# Fitting a minibinder to the tryptophan loops of a Trichoderma lectin domain

A tryptophan, the middle one of three aromatic residues in a row on a loop, is the landmark of this binding site. Its indole ring offers both a broad nonpolar face and a hydrogen-bond donor. The target is a ricin B lectin domain-containing protein from Trichoderma, and the binder is an 88-residue helical minibinder. The structures and binding outcomes described here all come from computation, not measurement.

Target sequence: MTEKTDDSSTAFTQFTPETSEPTVVGEPWDGRRYAIPWPGNKYNIFMNDTNRVICSNDAGDLYVYDIDCDVNKQQTWLCAEKNGYFGFVNTHSGRFMGHNNADKLHSATFHHEAWELMTVRKHPEGGYELLMPHWWHTLKKLCVLEGSDNVVLRQHVTTLWQFVKVD

Starting binder sequence: GLFAQLLKEIKNVIKTSGDSATKLQNKLKPLVLKYSKAAGISVEEMHKFGDDIIDLSRKGKINKAKKAAEKFVKKQAAKAGQADDVPN

Predicted starting complex, target first:
């Protein structure tokens, strides 16, 4: 195990790890070790203060569901980078999160083009907003509306997300 | 006229961009800027139209994308009192 207990240099070998990355050790409020997302790493992406993570299925739906080790790859996202933006690739399907022409989200394409560009923004109350640009200047947020498990895109609805590194 | 030129330029973007959302969006950006100013077309309507063209083109529906462009420009020309600028 490379990680002692307290901090900072996360490791790789879970529970086996040493890390060379400057990973901020998350606060274990709920027993999880939260990370700052960065390209090249894989994450579960939790809806803040819940056990629910972003998932996709073979149909390309994007939804939140309880974390479940039996479908771990459907719930694991590789952080990618293109032109200074992030993208998130489902490790089961190989497809990027992206939007369509009606502010609906899917994990549907293998390309990292305009509709699959993403960024993250740390929120003062903890966690991150996940954002997609729309045209050259509007940012819209990934969120879950009351009464639904679907992840959708809205300009003025905030859901906070937390990243837990996988591997 | 102005609307006929807009339609010609949109069709060229559709023809030259294939199924690339990035190329479509990048080539449509200057048209949004130019014609929102010159023809008074709402930026919001141009963006929604652009999203619909991108969706159709990503699905390989190029002829439908061209027809949608014709419908959009005819609607905008009619709003501006210049329906004759874009023949049926």
């Amino acid at each position: 195990m490379t990680e002692k207990t307290d901090d900072s240099s996360t490791a790789f070998t879970q529970f086996t790890p040493e890390t060379s990355e400057p990973t901020v050790v998350g606060e274990p409020w709920d027993g999880r070790r939260y990370a700052i997302p960065w390209p090249g790493n894989k994450y579960n992406i939790f809806m803040n203060d819940t056990n629910r993570v972003i998932c996709s299925n073979d149909a390309g739906d994007l939804y939140v569901y309880d974390i479940d080790c039996d479908v771990n790859k459907q719930q694991t996202w590789l952080c990618a980078e293109k032109n200074g933006y992030f993208g998130f690739v489902n490790t089961h399907s190989g497809r990027f999160m992206g939007h369509n022409n009606a502010d609906k989200l899917h994990s549907a394409t293998f390309h990292h083009e305009a509709w699959e560009l993403m960024t993250v923004r740390k929120h003062p109350e903890g966690g991150y907003e996940l954002l997609m640009p729309h045209w050259w200047h509007t940012l819209k947020k990934l969120c879950v509306l009351e009464g639904s498990d679907n992840v959708v895109l809205r300009q003025h609805v905030t859901t906070l997300w937390q990243f837990v590194k996988v591997d | 006229g102005l609307f006929a030129q807009l339609l010609k330029e949109i069709k060229n973007v559709i023809k030259t961009s294939g199924d690339s959302a990035t190329k479509l969006q990048n080539k449509l950006k200057p048209l949004v800027l130019k014609y929102s100013k010159a023809a008074g077309i709402s930026v919001e309507e141009m963006h929604k139209f652009g999203d619909d063209i991108i969706d159709l083109s990503r699905k390989g529906k190029i002829n439908k994308a061209k027809k949608a462009a014709e419908k959009f420009v005819k609607k905008q020309a009619a709003k501006a009192g210049q329906a004759d600028d874009v023949p049926n």

That tryptophan is target W135, flanked by H134 and W136. Other target loops contribute N100 and N101 and the stretch from E113 to E116, which includes W115. The binder meets them with helices 2 and 3. Each mutant is built on, and compared with, the best design so far, called the template.

## The loop from E113 to E116

Changing R to E at position 58 gives a large loss in predicted affinity. In the template, binder R58 on helix 3 lies against target W115 and forms a salt bridge with target E116. The mutant has no reliable bound structure, so its contacts cannot be read. Charge reversal is the likely cause, since a glutamate here would face another carboxylate.

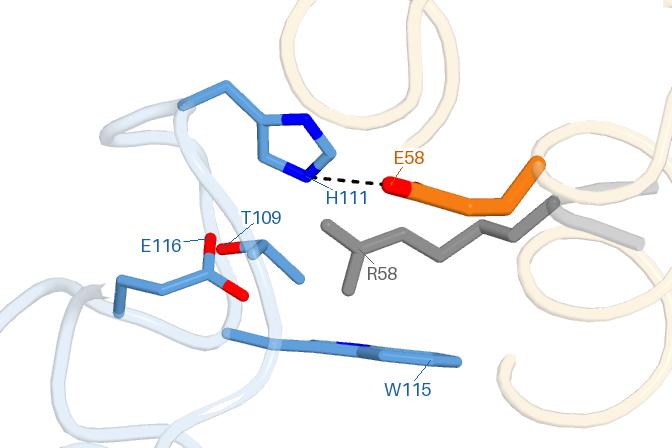
R to E at binder position 58 beside target T109, H111, W115 and E116, with the old side chain in gray, the new one in orange and target residues in blue. Dashes in these pictures mark polar contacts in a single prediction; the discussion ignores those that don't recur across predictions.

Once A to P at position 21 and L to F at position 28 are introduced, the predicted interaction is about as strong as before. Both lie on helix 2. Proline has no amide hydrogen, and the backbone hydrogen bond from binder A21 to target E113 gives way to simple packing, while binder T22 gains a hydrogen bond to E113. Binder F28 rests on target W135 as the leucine did, and binder D51 loses contact with target W115. The gains and losses may cancel, and the template stays.

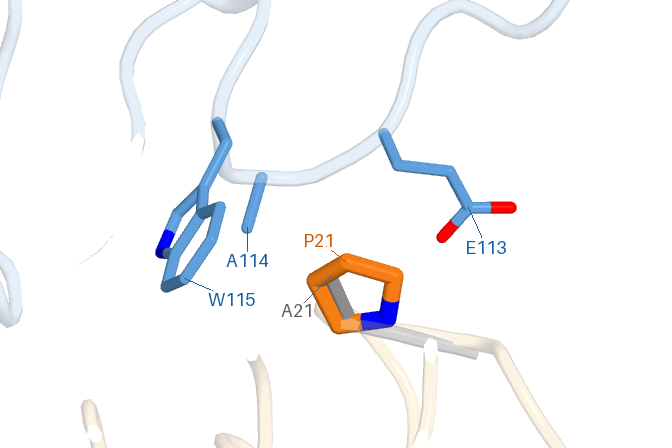
A to P at binder position 21, with target E113, A114 and W115.

L to I at position 33 with R to H at position 58 is expected to leave the binder holding the target less tightly. Neither side chain at 33 makes a lasting contact. Binder H58 still touches target W115, but histidine is shorter and mostly uncharged, and the salt bridge to target E116 disappears. Target E113 also trades its hydrogen bond with binder A21 for one with T22. The changes are not separated, but the missing salt bridge fits the earlier result at 58.

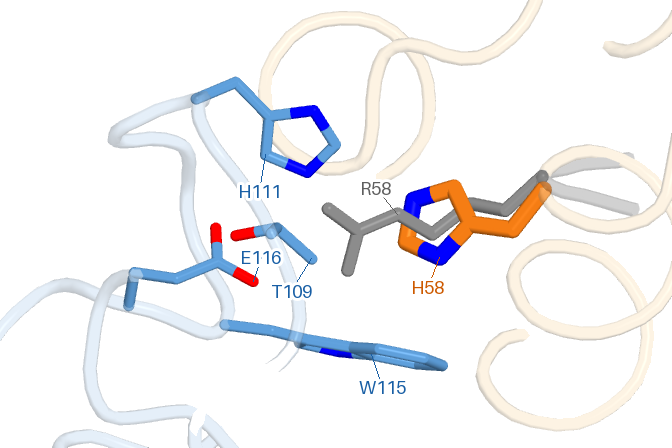
R to H at binder position 58, with target T109, H111, W115 and E116.

## Helix 3 along N101

Relative to the template, the mutant with D to Y at position 55 is predicted to bind better. Both side chains sit against target N101, but tyrosine offers a flat ring that can cover an asparagine amide without carrying a charge into the interface. Next door, binder I54 gains contact with target W135, suggesting a snugger fit for helix 3. This mutant becomes the template.

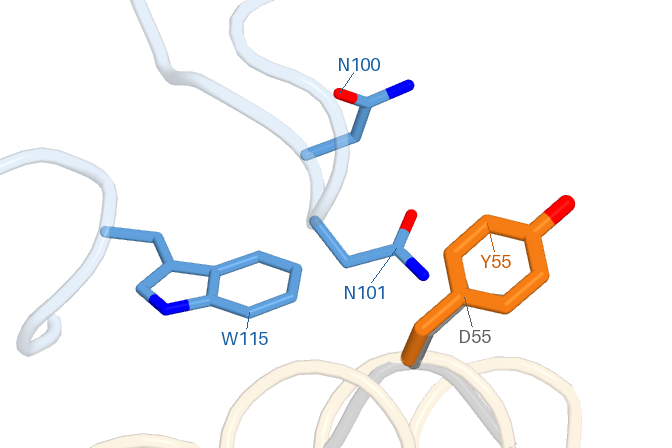
D to Y at binder position 55, with target N100, N101 and W115.

With D to Q at position 51, predicted affinity decreases. Binder D51 lies among target N101, W115 and H134, and forms hydrogen bonds with H134 and W135. The longer, neutral glutamine touches N101 and W135 but loses those bonds. New contacts from binder K29 to W135 and V32 to W136 apparently do not compensate. A compact carboxylate seems well matched to the donors of this loop.

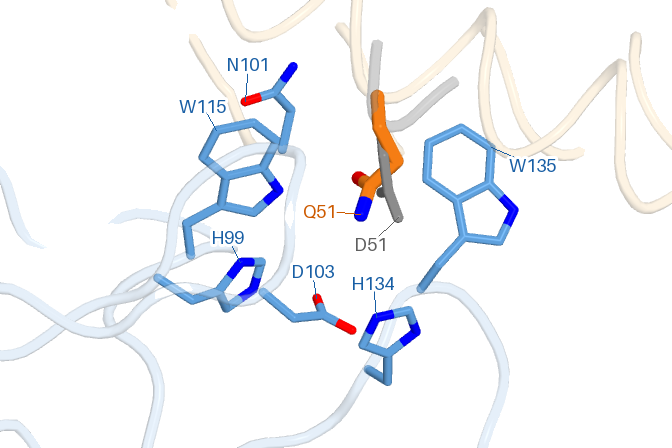
D to Q at binder position 51, with target residues including N101, W115, H134 and W135.

## Helices 2 and 3 between E113 and the tryptophans

Relative to the template, A to S at position 21 makes the modelled interaction weaker. Binder S21 keeps the backbone hydrogen bond to target E113, adds one to the backbone of A114 and touches W115. The contacts do not explain this result, a reminder that an added hydrogen bond need not improve a design.

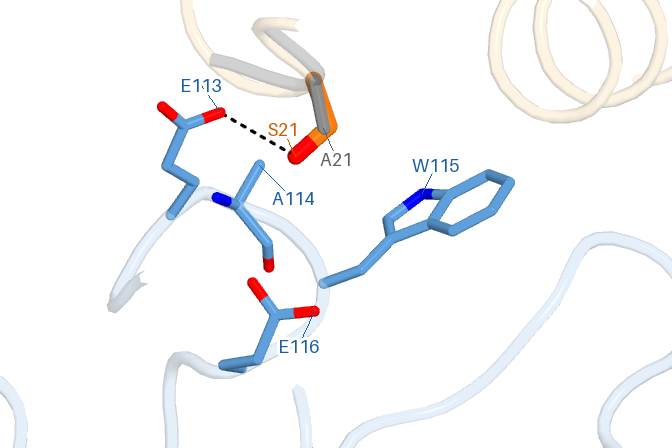
A to S at binder position 21, with target E113, A114, W115 and E116.

Combining L to M at position 28 with Y to R at position 55 brings a large loss in predicted affinity. In the template, binder L28 leans on target W135 and binder Y55 covers target N101. Both replacements are more flexible, and arginine puts a charge where the ring was. With no trustworthy model of this complex, neither change can be singled out.

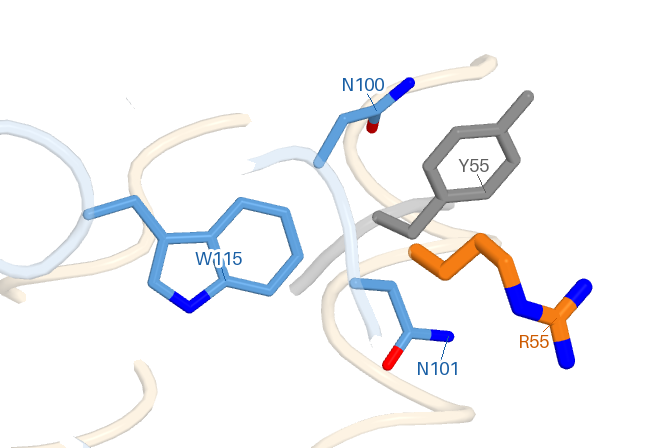
Y to R at binder position 55, with target N100, N101 and W115.

Once D to R at position 19 and V to I at position 32 are introduced, the predicted interaction strengthens. Binder position 19, in the loop before helix 2, only grazes target E113 with either side chain, although a positive charge may suit that acidic neighbor. At 32, valine has no consistent contact, whereas isoleucine, a carbon larger, reaches target W135. Binder Y55 also gains contact with target N100. Either change could contribute, and both enter the template.

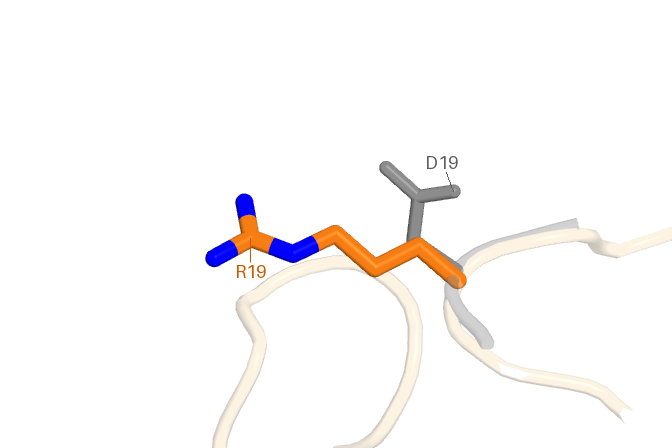
D to R at binder position 19, with no target residue near enough to be drawn.

I to V at position 54 is predicted to leave the binder attached less tightly. Binder I54 on helix 3 spans target W115 and W135, while valine reaches only W115. Binder N26 also loses touch with target W136. The missing carbon seems to be what lets one side chain bridge the two rings.

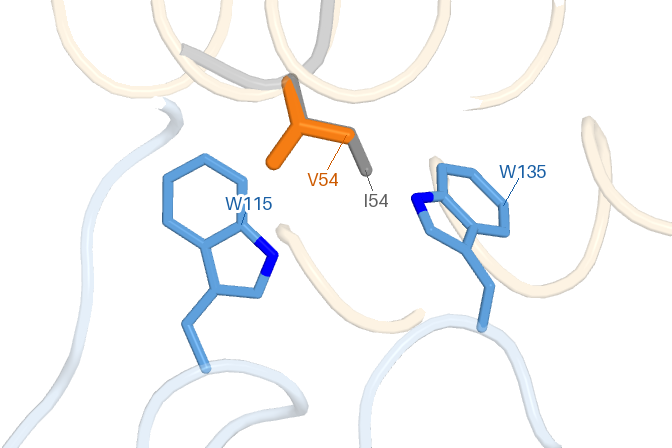
I to V at binder position 54, with target W115 and W135.

Relative to the template, the mutant with T to Y at position 22 is expected to bind far worse. Near the start of helix 2, binder T22 makes a backbone hydrogen bond to target E113 and also bonds to the backbone of target A114. The mutant yields no dependable placement on the target. A small hydroxyl side chain can sit close to a backbone, and tyrosine is plausibly too bulky to take its place.

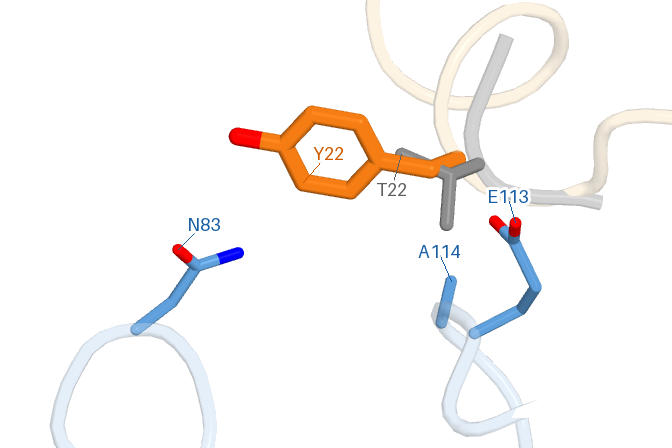
T to Y at binder position 22, with target N83, E113 and A114.

With I to S at position 54, predicted affinity decreases sharply. The prediction no longer settles on a bound arrangement. Serine is small and polar, and presumably cannot fill the space between target W115 and W135. Isoleucine, valine and serine thus form a series in which less hydrocarbon goes with weaker predicted binding.

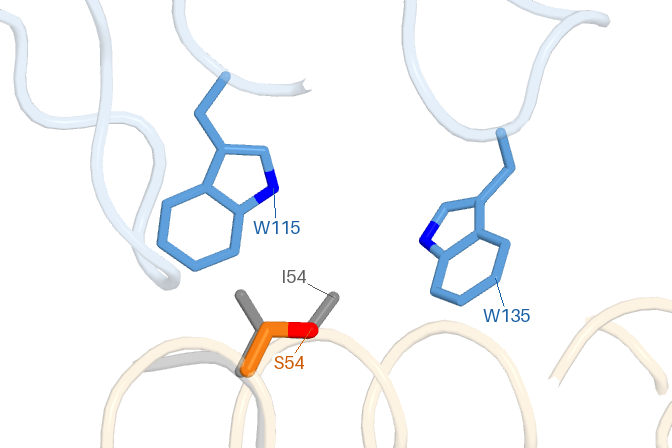
I to S at binder position 54, with target W115 and W135.

## Around W135 and W136

Relative to the template, Q to K at position 25 with K to A at position 29 makes the modelled interaction much weaker. Binder K25 keeps the glutamine's contacts with target W135 and W136 and adds A114. Binder A29 touches both tryptophans, where lysine touched W136. Elsewhere, binder N26 parts from W136, and Y55 from target N100. These shifts hardly explain so large a drop. Alanine may cover the rings too thinly, or a charge at 25 may be costly to bury.

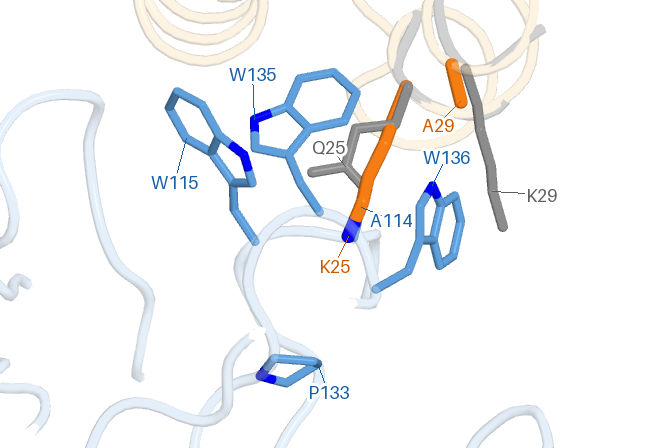
Q to K at binder position 25 and K to A at position 29, with target A114, W115, P133, W135 and W136.

Changing H to Q at position 47 and I to V at position 53 gives a gain in predicted affinity. Binder H47 touches target W135 and H137 and forms a hydrogen bond with the latter, whereas Q47 lies against W135 and W136. Position 53 has no persistent target contact in either form. On helix 2, binder K29 now rests on W135 and bonds to its backbone, and I32 reaches W136, while Q25 and N26 leave W136. The helices appear to resettle around the tryptophan pair. Position 47 is the more direct candidate, but an indirect effect from 53 is possible, and the template takes both changes.

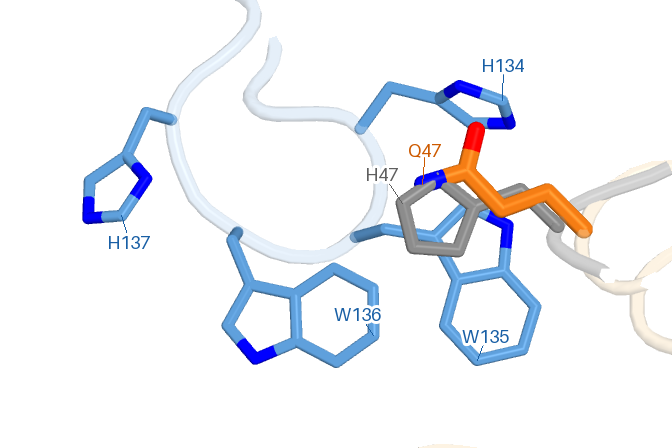
H to Q at binder position 47, with target H134, W135, W136 and H137.

## The polar edges of the site

Once T to V at position 22 and Q to F at position 47 are introduced, the predicted interaction weakens greatly. No convincing complex emerges. Valine has the shape of binder T22 but lacks the hydroxyl that can bond to the backbone of target A114. Phenylalanine puts a rigid ring where binder Q47 fits against target W135 and W136. Either could be responsible.

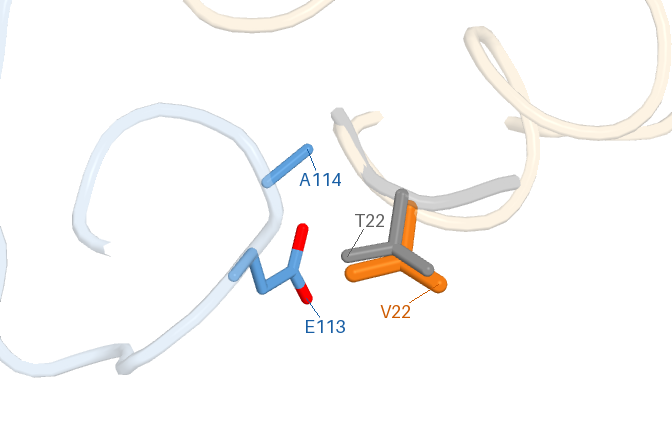
T to V at binder position 22, laid onto the earlier design's pose, with target E113 and A114.

Q to N at position 47 with K to Y at position 48 is predicted to leave the binder holding the target far less tightly. Again, the bound structure is too uncertain to read. Asparagine keeps the amide of binder Q47 but may be too short to lie along target W135 and W136. Binder K48 has no regular contact in this template, yet a bulky ring there could crowd the nearby target loops. The two effects cannot be told apart.

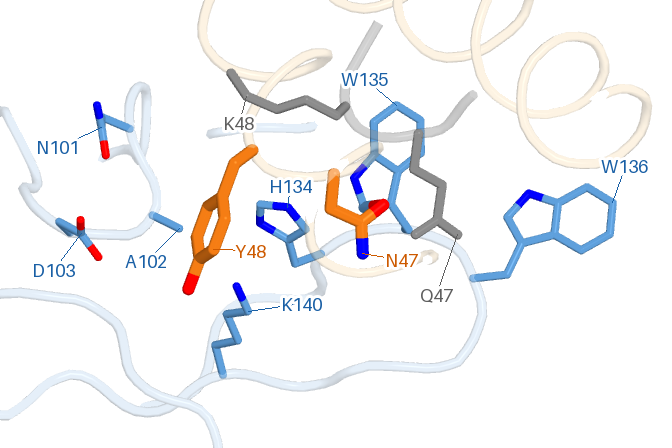
Q to N at binder position 47 and K to Y at position 48, with target residues including N101, D103, W135, W136 and K140.

## The whole interface

The best design carries D to R at position 19, V to I at 32, H to Q at 47, I to V at 53 and D to Y at 55. It is predicted to bind far better than the starting design, with a confidently modelled interface.

Final binder sequence: GLFAQLLKEIKNVIKTSGRSATKLQNKLKPLILKYSKAAGISVEEMQKFGDDVIYLSRKGKINKAKKAAEKFVKKQAAKAGQADDVPN

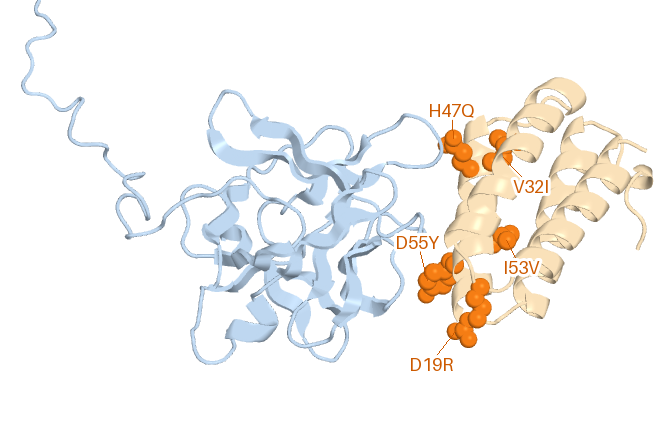
The final complex, with the target in pale blue, the binder in pale orange and the side chains that differ from the start as orange spheres.

The predictions favor a binder that wraps the target's tryptophans in side chains long enough to cover them. The clearest case is isoleucine at binder position 54, bridging target W115 and W135. Binder Q25, L28, K29, I32, L33 and Q47 enclose the W135 and W136 pair, although their individual contributions are not isolated.

Around that core, the predictions favor well-placed polar groups on the binder: aspartate at 51 for target H134 and W135, arginine at 58 for E116, threonine at 22 for E113 and the A114 backbone, and a tyrosine ring at 55 over N100 and N101. They argue against a negative charge at 58, a smaller or polar residue at 54, glutamine at 51, a bulky ring at 22 and serine at 21.